User: The target is a DUF309 domain-containing protein from Halobaculum: MGRTTPTYRRFLDAYEDDWADYRRALRREHRGDFDRLFEGAAAHAHAAGLQNPPDALEAMYLSMLLAHRAEIRRLRDRLDAVESAGTDDTEPAESAESAGPPESDT

The starting antibody Fv is: VH: QVQLVQSGAEVRKPGASVKVSCKASGDTFGYYFISWVRQAPGQGLEWMGGIINVYDTTNYAQAFQGRVTITANESTSTAYMELSSLRSEDTAIYYCARGDVRYGSLDYWGAGTLVTVSS VL: DIQMTQSPSTLSASIGDRVTITCRASEGIDKYLAWYQQKPGKAPKLLIYKASNLQSGAPSRFSGSGSGTDFTLTISSLQPDDFATYYCQQSENNVYTFGGGTKLEIK

The two are predicted to dock like this:
Amino acid sequence: MGRTTPTYRRFLDAYEDDWADYRRALRREHRGDFDRLFEGAAAHAHAAGLQNPPDALEAMYLSMLLAHRAEIRRLRDRLDAVESAGTDDTEPAESAESAGPPESDT
Amino acid sequence: QVQLVQSGAEVRKPGASVKVSCKASGDTFGYYFISWVRQAPGQGLEWMGGIINVYDTTNYAQAFQGRVTITANESTSTAYMELSSLRSEDTAIYYCARGDVRYGSLDYWGAGTLVTVSS
Amino acid sequence: DIQMTQSPSTLSASIGDRVTITCRASEGIDKYLAWYQQKPGKAPKLLIYKASNLQSGAPSRFSGSGSGTDFTLTISSLQPDDFATYYCQQSENNVYTFGGGTKLEIK
């Protein structure tokens, strides 16, 4: 790249801010999902910074996909555990209300 | 209202391992970066590593790579730090702390767990 | 890992003084720096995040500035409650690093 390249984390913050109007237009339930996408992108910042691709969007989307893959694996593992516990499962289903990030944002 | 409750003090001999727990209250656990930070007597803060359970990501400081293992159990909202091959210089207070990885800061801290390593 | 050099290691000051503590990163960390206050026997407390944002509940006399490699924590008018040890911490990636600390003592 022939320009001053921002760090991956600086790129993420700027990119998320660029989409603030989009986020504001989302239904309340989907704003948490939006925020979680950028959490996932930030969760892999060490690996993304090490790779340092010329187009930071590539690292961002790959990191979001990895975060989704991890969540799918986690859900699959929980489902397998429930099915292995047998047919008498009286354990309360884990409530699926997306907690989302709490009001931890400023 | 967020609380991080740590397990009690530990005494170990050199060469042993120790595992410290950190239980988080409420629904804050799986999406936060849970870090372990130690402080030897009279010394500064030393970050050891951290985990985001939902994303299955773990990072370690190079000084602890190979000796520390950080894990989590989402069903109990509990994170664990295990330090192996203990030496006397590992005597310290071990804190757990959490934060939003997007901000990169640690806004809630446990009270700390004293680990003493003596022969 | 990114190294953080904090200075001075010890600072003596009087109530009412303007106090400045500095932190330098071994490589660029943009604004991904936090400041903490720690009193003896207590866990650290977050004061400043992302270099210049005051944490909710922190006194307004604390301010942070800087970007890149050089950062400053300023206390505009020192109060008795401010005698403590201060740490900076970088988070440019998910491998965090603390500075060595600055002990602020009463003169």

Reply: Every structure and binding outcome here is predicted, not measured.

User: Numbering is sequential along each chain, with H: for heavy, L: for light and no prefix for the target. L:E92 touches and hydrogen-bonds to T7. Is the L:E92N variant a stronger or weaker binder than the start?

Reply: Neither; predicted binding is equivalent. Asparagine keeps both contacts, so the charge seems dispensable. The starting design stays.

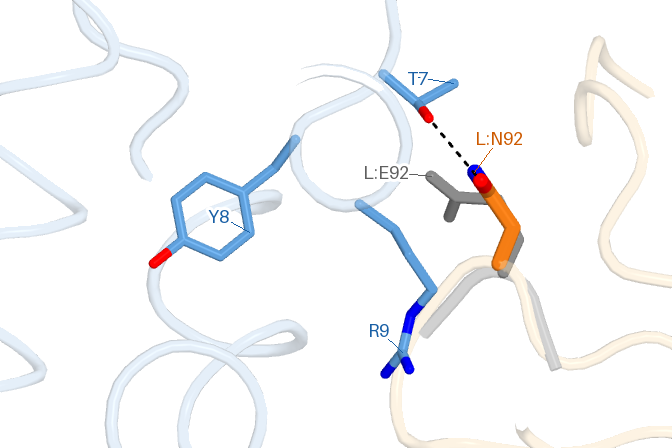
L:E92N beside T7, Y8 and R9, with the old side chain gray, the new one orange and target residues blue. Dashes in these pictures mark polar contacts in a single prediction; the discussion ignores those that don't recur across predictions.

User: L:Y32 lies against R9, R10 and D13, hydrogen-bonding to D13 and the R9 backbone; L:N93 touches H46. Up, down or flat: binding after L:Y32N with L:N93G?

Reply: Sharply down in the prediction, with no reliable pose. Losing the aromatic ring or loosening the loop with glycine could be responsible.

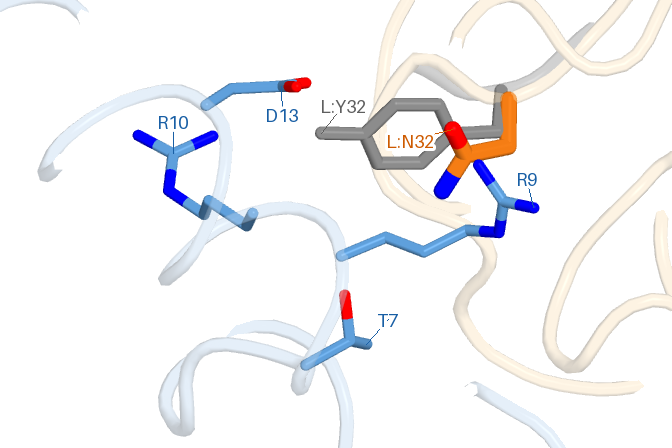
L:Y32N beside R9, R10 and D13.

User: H:Y31 rests against R36 and hydrogen-bonds to E71. After H:Y31R, how well does the antibody bind?

Reply: Better than before, by prediction. Arginine still touches R36 and forms a salt bridge with E39, which apparently outweighs having two positive charges close together. This becomes the best design so far.

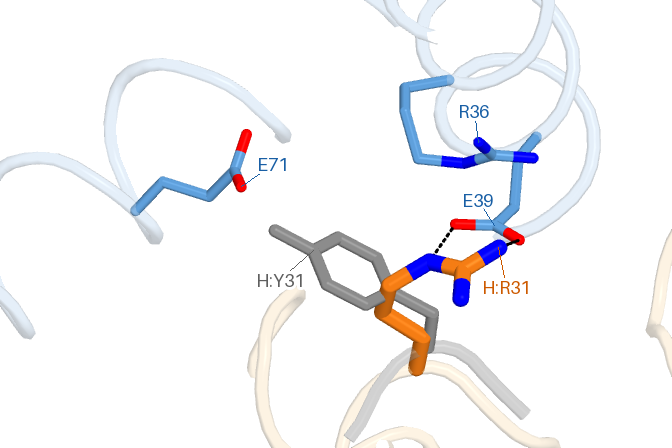
H:Y31R beside R36, E39 and E71.

User: H:N53 only grazes R74. Does adding H:N53L weaken or strengthen binding?

Reply: Neither; modelled binding is steady. Leucine finds no lasting contact and is not kept.

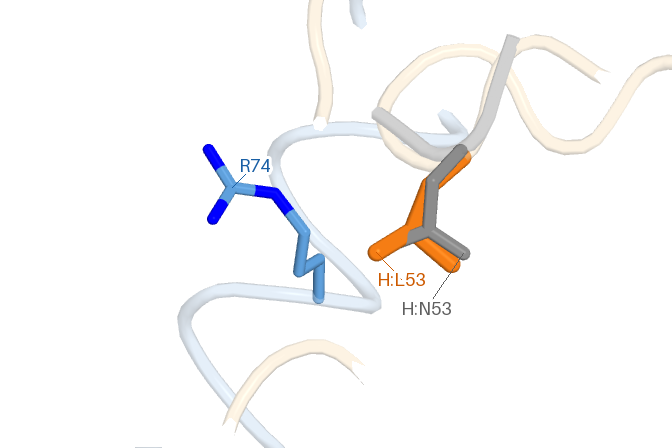
H:N53L beside R74.

User: L:N94 hydrogen-bonds to R9 and the backbone of A42 and A43. Is the L:N94D variant stronger or weaker than the best design so far?

Reply: Much weaker, as predicted without any dependable pose. Asparagine's amide can donate hydrogen bonds to backbone carbonyls, whereas aspartate cannot, which probably explains the loss.

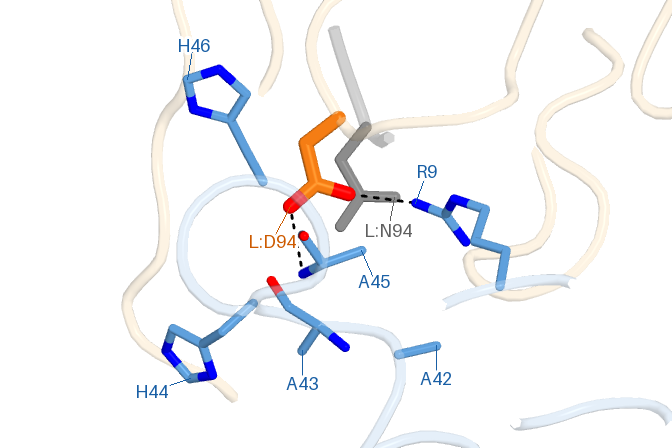
L:N94D beside R9, A42 and A43.

User: H:V54 contacts R74, and L:G28 brushes T7. Up, down or flat after H:V54P with L:G28E?

Reply: Predicted binding goes down. Proline touches E71 and R74, glutamate hardly reaches T7, and L:Y32 loses its packing against D13. Proline may strain its loop, but the two substitutions' effects cannot be separated.

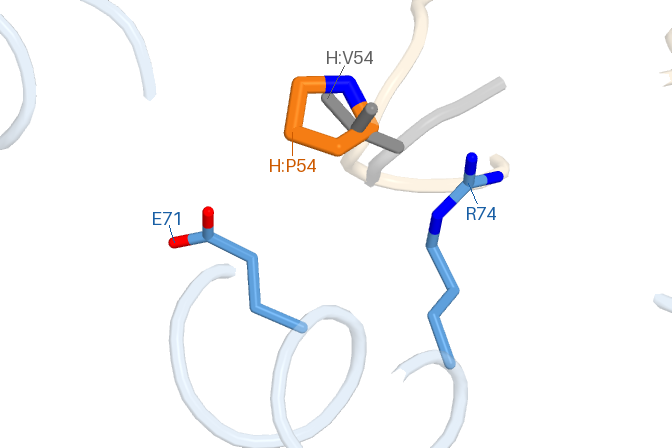
H:V54P beside E71 and R74.

User: L:E92 engages T7, while L:N94 links R9, A42 and A43. After L:E92W with L:N94F, how well does the antibody bind?

Reply: Probably far less well; the prediction settles on no clear pose. Phenylalanine cannot reproduce the amide's hydrogen bonds, and either bulky ring might crowd the interface.

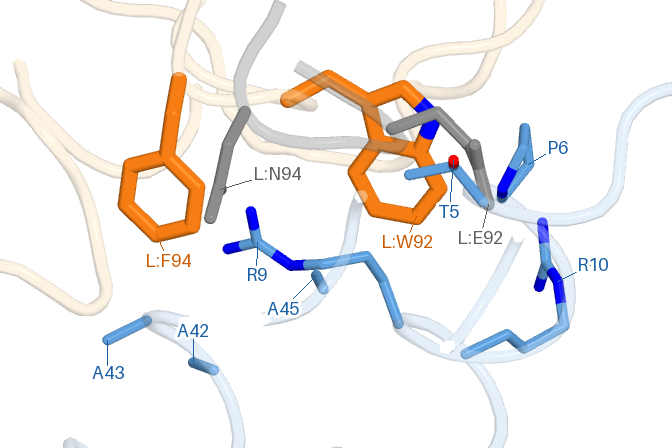
L:N94F and L:E92W beside R9, R10, A42 and A43.

User: H:V101 touches A42, and its backbone hydrogen-bonds to R9. Does H:V101A weaken or strengthen binding?

Reply: It weakens computed binding. The backbone bond survives but the A42 contact goes, suggesting that alanine is too small to fill this space.

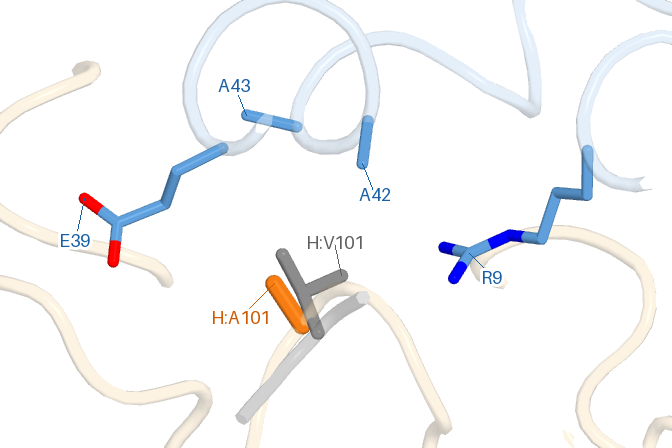
H:V101A beside R9, A42 and A43.

User: H:G30 has no consistent target contact, and H:T57 touches H44. Does H:G30L with H:T57V give a stronger or weaker binder?

Reply: A stronger one, by prediction. Leucine reaches R74 and valine retains H44, while E71 gains a salt bridge from H:R31 and packing from H:V54. Added nonpolar contact may help, though neither substitution can be credited alone. Both join H:Y31R in the best design so far.

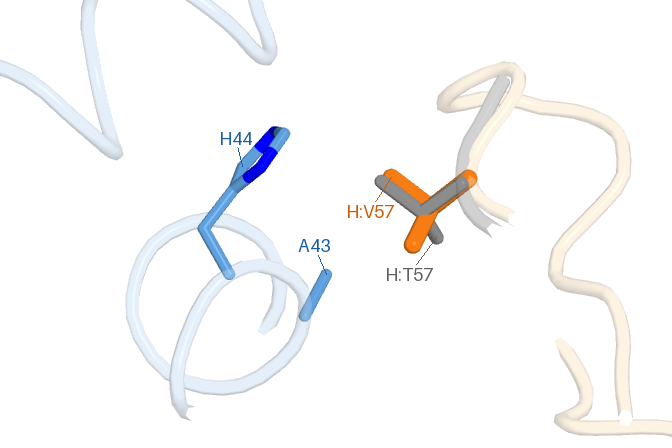
H:T57V beside A43 and H44.

User: L:E92 still touches and hydrogen-bonds to T7. Up, down or flat after L:E92N on this new background?

Reply: Flat, in the model. Asparagine again preserves both contacts, so either polar side chain seems adequate. L:E92 stays.

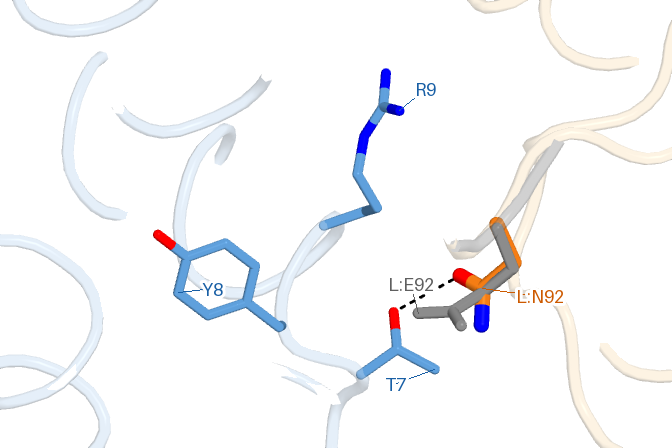
L:E92N beside T7, Y8 and R9.

User: H:D56 forms a salt bridge with R73, and L:N94 bonds to R9, A42 and A43. After H:D56W with L:N94V, how well does the antibody bind?

Reply: It is expected to bind far less well, and no trustworthy pose emerges. Neither replacement can supply the original polar interactions. The result fits the other L:N94 variants, although losing the salt bridge may contribute.

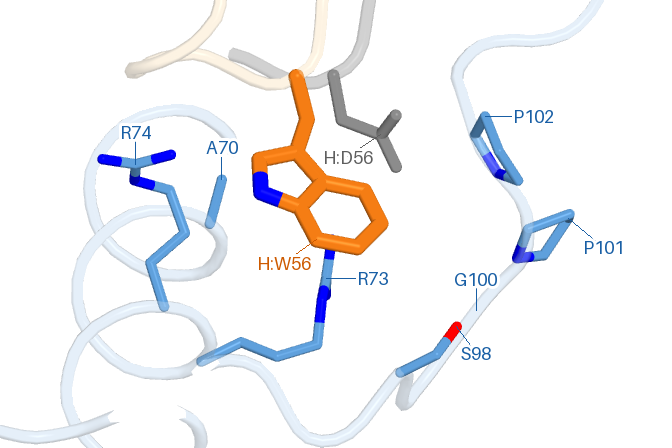
H:D56W beside A70, R73 and R74.

User: H:V101 now sits against both A42 and A43, with its backbone bonded to R9. Does H:V101I weaken or strengthen binding?

Reply: Neither; predicted binding holds steady. Isoleucine keeps those contacts and adds E39, while H:R102 trades E39 packing for F38 and a bond to the D35 backbone. Valine apparently fills the space well enough, and it stays.

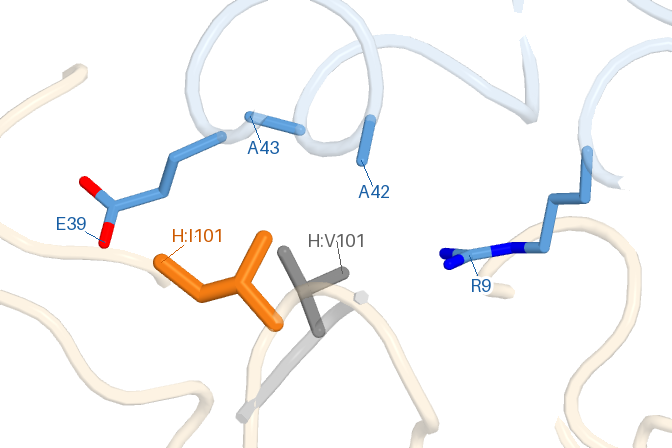
H:V101I beside E39, A42 and A43.

User: H:N53 now lacks a stable contact, while H:V101 meets R9, A42 and A43. Is the variant combining H:N53L and H:V101I stronger or weaker?

Reply: Neither; it is modelled as equivalent. Leucine skims R74 and isoleucine adds E39; H:R102 gains packing against F38, while H:E74 loses it against R74. These small changes may offset each other, and neither substitution is kept.

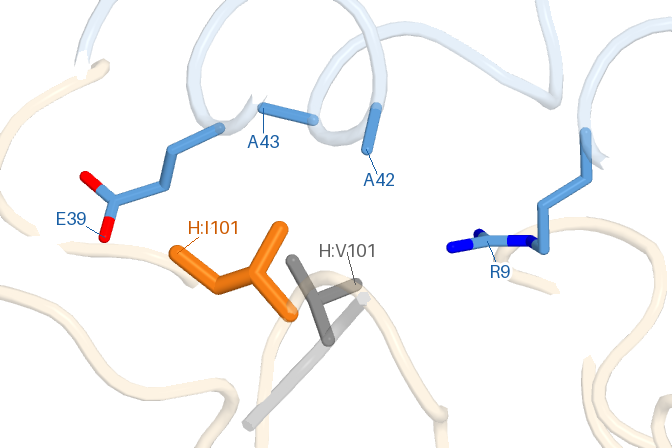
H:V101I beside R9, E39, A42 and A43.

User: H:Y55 hydrogen-bonds to E39 and nestles among E39, G40, A43, A67 and E71. Up, down or flat after H:Y55G?

Reply: Far down, by prediction. The pose shifts, and glycine merely brushes H44 and R74. H:R31 and H:V54 lose their hold on E71, suggesting that the ring also positions its neighbours.

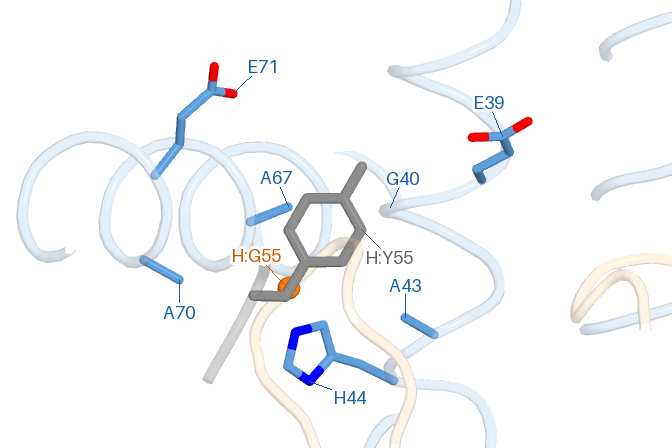
H:Y55G beside E39, G40, A43, A67 and E71.

User: H:I34 makes no regular target contact, and L:N93 only grazes R9, A45 and H46. After H:I34V with L:N93Y, how well does the antibody bind?

Reply: Probably less well, the model suggests. Tyrosine lies against H46 and G49, H:R102 gains F38, and valine stays clear of the target. These contacts do not explain the decline.

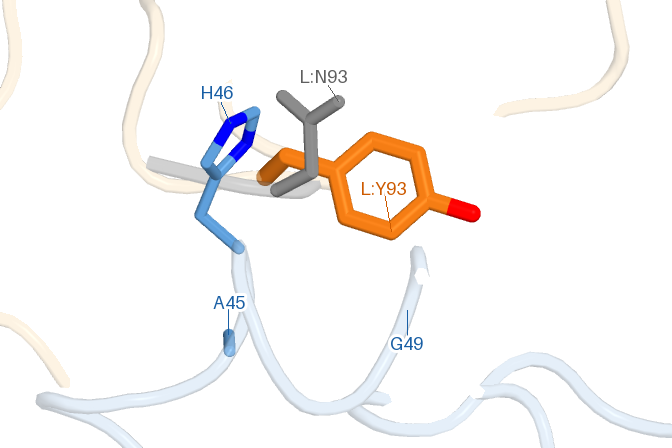
L:N93Y beside A45, H46 and G49.

User: H:Y55 spans E39, G40, A43, A67 and E71. Does H:Y55K weaken or strengthen binding?

Reply: It greatly weakens predicted binding, leaving the pose uncertain. Despite the nearby glutamates, a flexible, positive side chain seems unable to replace a broad ring lying over glycine and alanines.

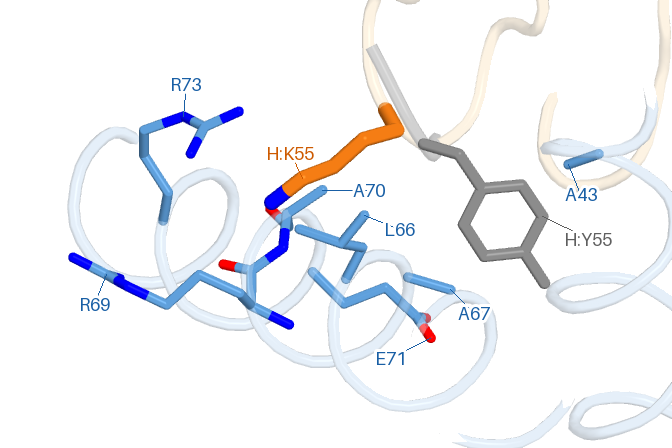
H:Y55K, laid onto the earlier design's pose, beside A43, A67 and E71.

User: H:Y103 makes only glancing contact with R9. Is the H:Y103H variant stronger or weaker than the best design so far?

Reply: Neither; computed binding is about equal. Histidine also just grazes R9, suggesting a peripheral position. Tyrosine stays.

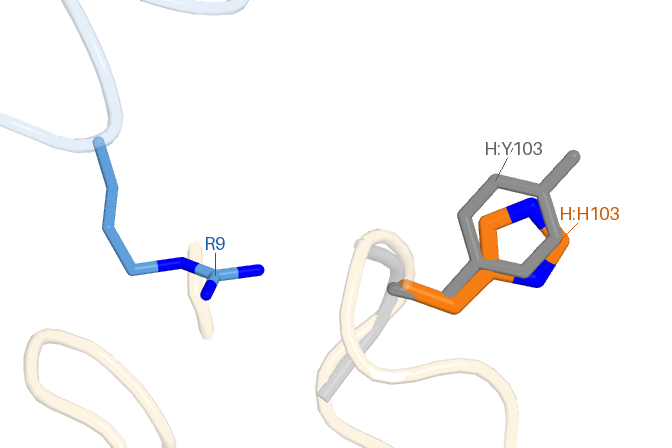
H:Y103H beside R9.

User: Starting from that same light contact with R9, is binding up, down or flat after H:Y103D?

Reply: Flat, as modelled. Aspartate forms no lasting contact despite R9's opposite charge, so this side chain probably contributes little. It is not kept.

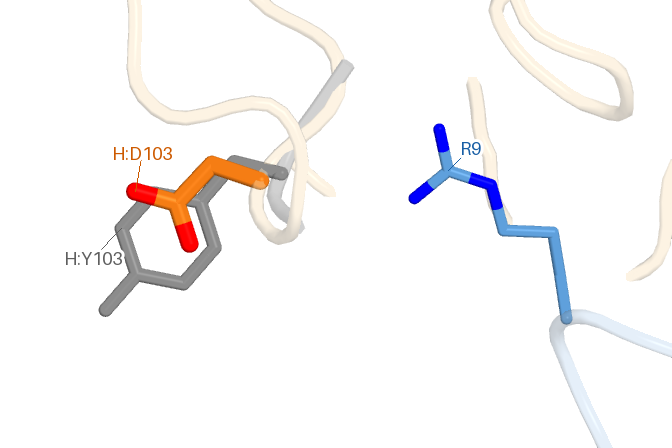
H:Y103D beside R9.

User: Which design is best overall?

Reply: The one carrying H:G30L, H:Y31R and H:T57V. It is predicted to bind better than the start, with moderate confidence in its interface: VH: QVQLVQSGAEVRKPGASVKVSCKASGDTFLRYFISWVRQAPGQGLEWMGGIINVYDVTNYAQAFQGRVTITANESTSTAYMELSSLRSEDTAIYYCARGDVRYGSLDYWGAGTLVTVSS VL: DIQMTQSPSTLSASIGDRVTITCRASEGIDKYLAWYQQKPGKAPKLLIYKASNLQSGAPSRFSGSGSGTDFTLTISSLQPDDFATYYCQQSENNVYTFGGGTKLEIK

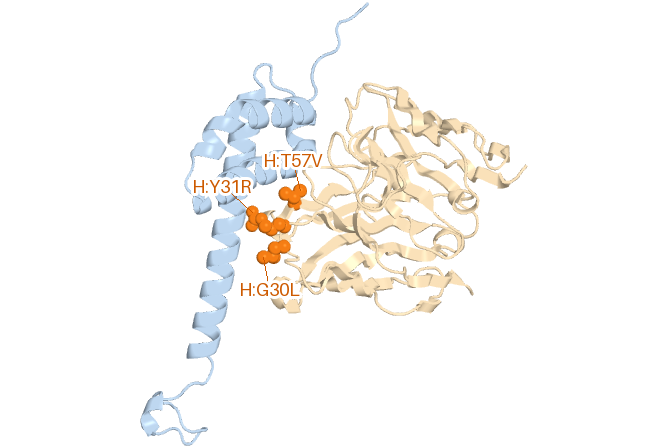
The whole final complex, with the target pale blue, the antibody pale orange and side chains that differ from the start as orange spheres.

User: What does this target want from a binder?

Reply: The predictions favor two anchors on this mostly helical surface: tyrosine at H:55, covering G40, A43 and A67 while bonding to E39, and asparagine at L:94, linking R9 to the backbone of A42 and A43. They also favor valine or isoleucine at H:101 against those two alanines, arginine at H:31 pairing with E39 and E71, and the combination of H:L30 against R74 and H:V57 against H44.

L:Y32 against R9 and R10 and H:D56 paired with R73 look worth retaining, though neither is changed in isolation. L:92 tolerates asparagine, and H:103 histidine or aspartate, without predicted gain.

The predictions argue against removing the H:Y55 ring, replacing the L:N94 amide even with similarly shaped aspartate, or shrinking H:V101 to alanine.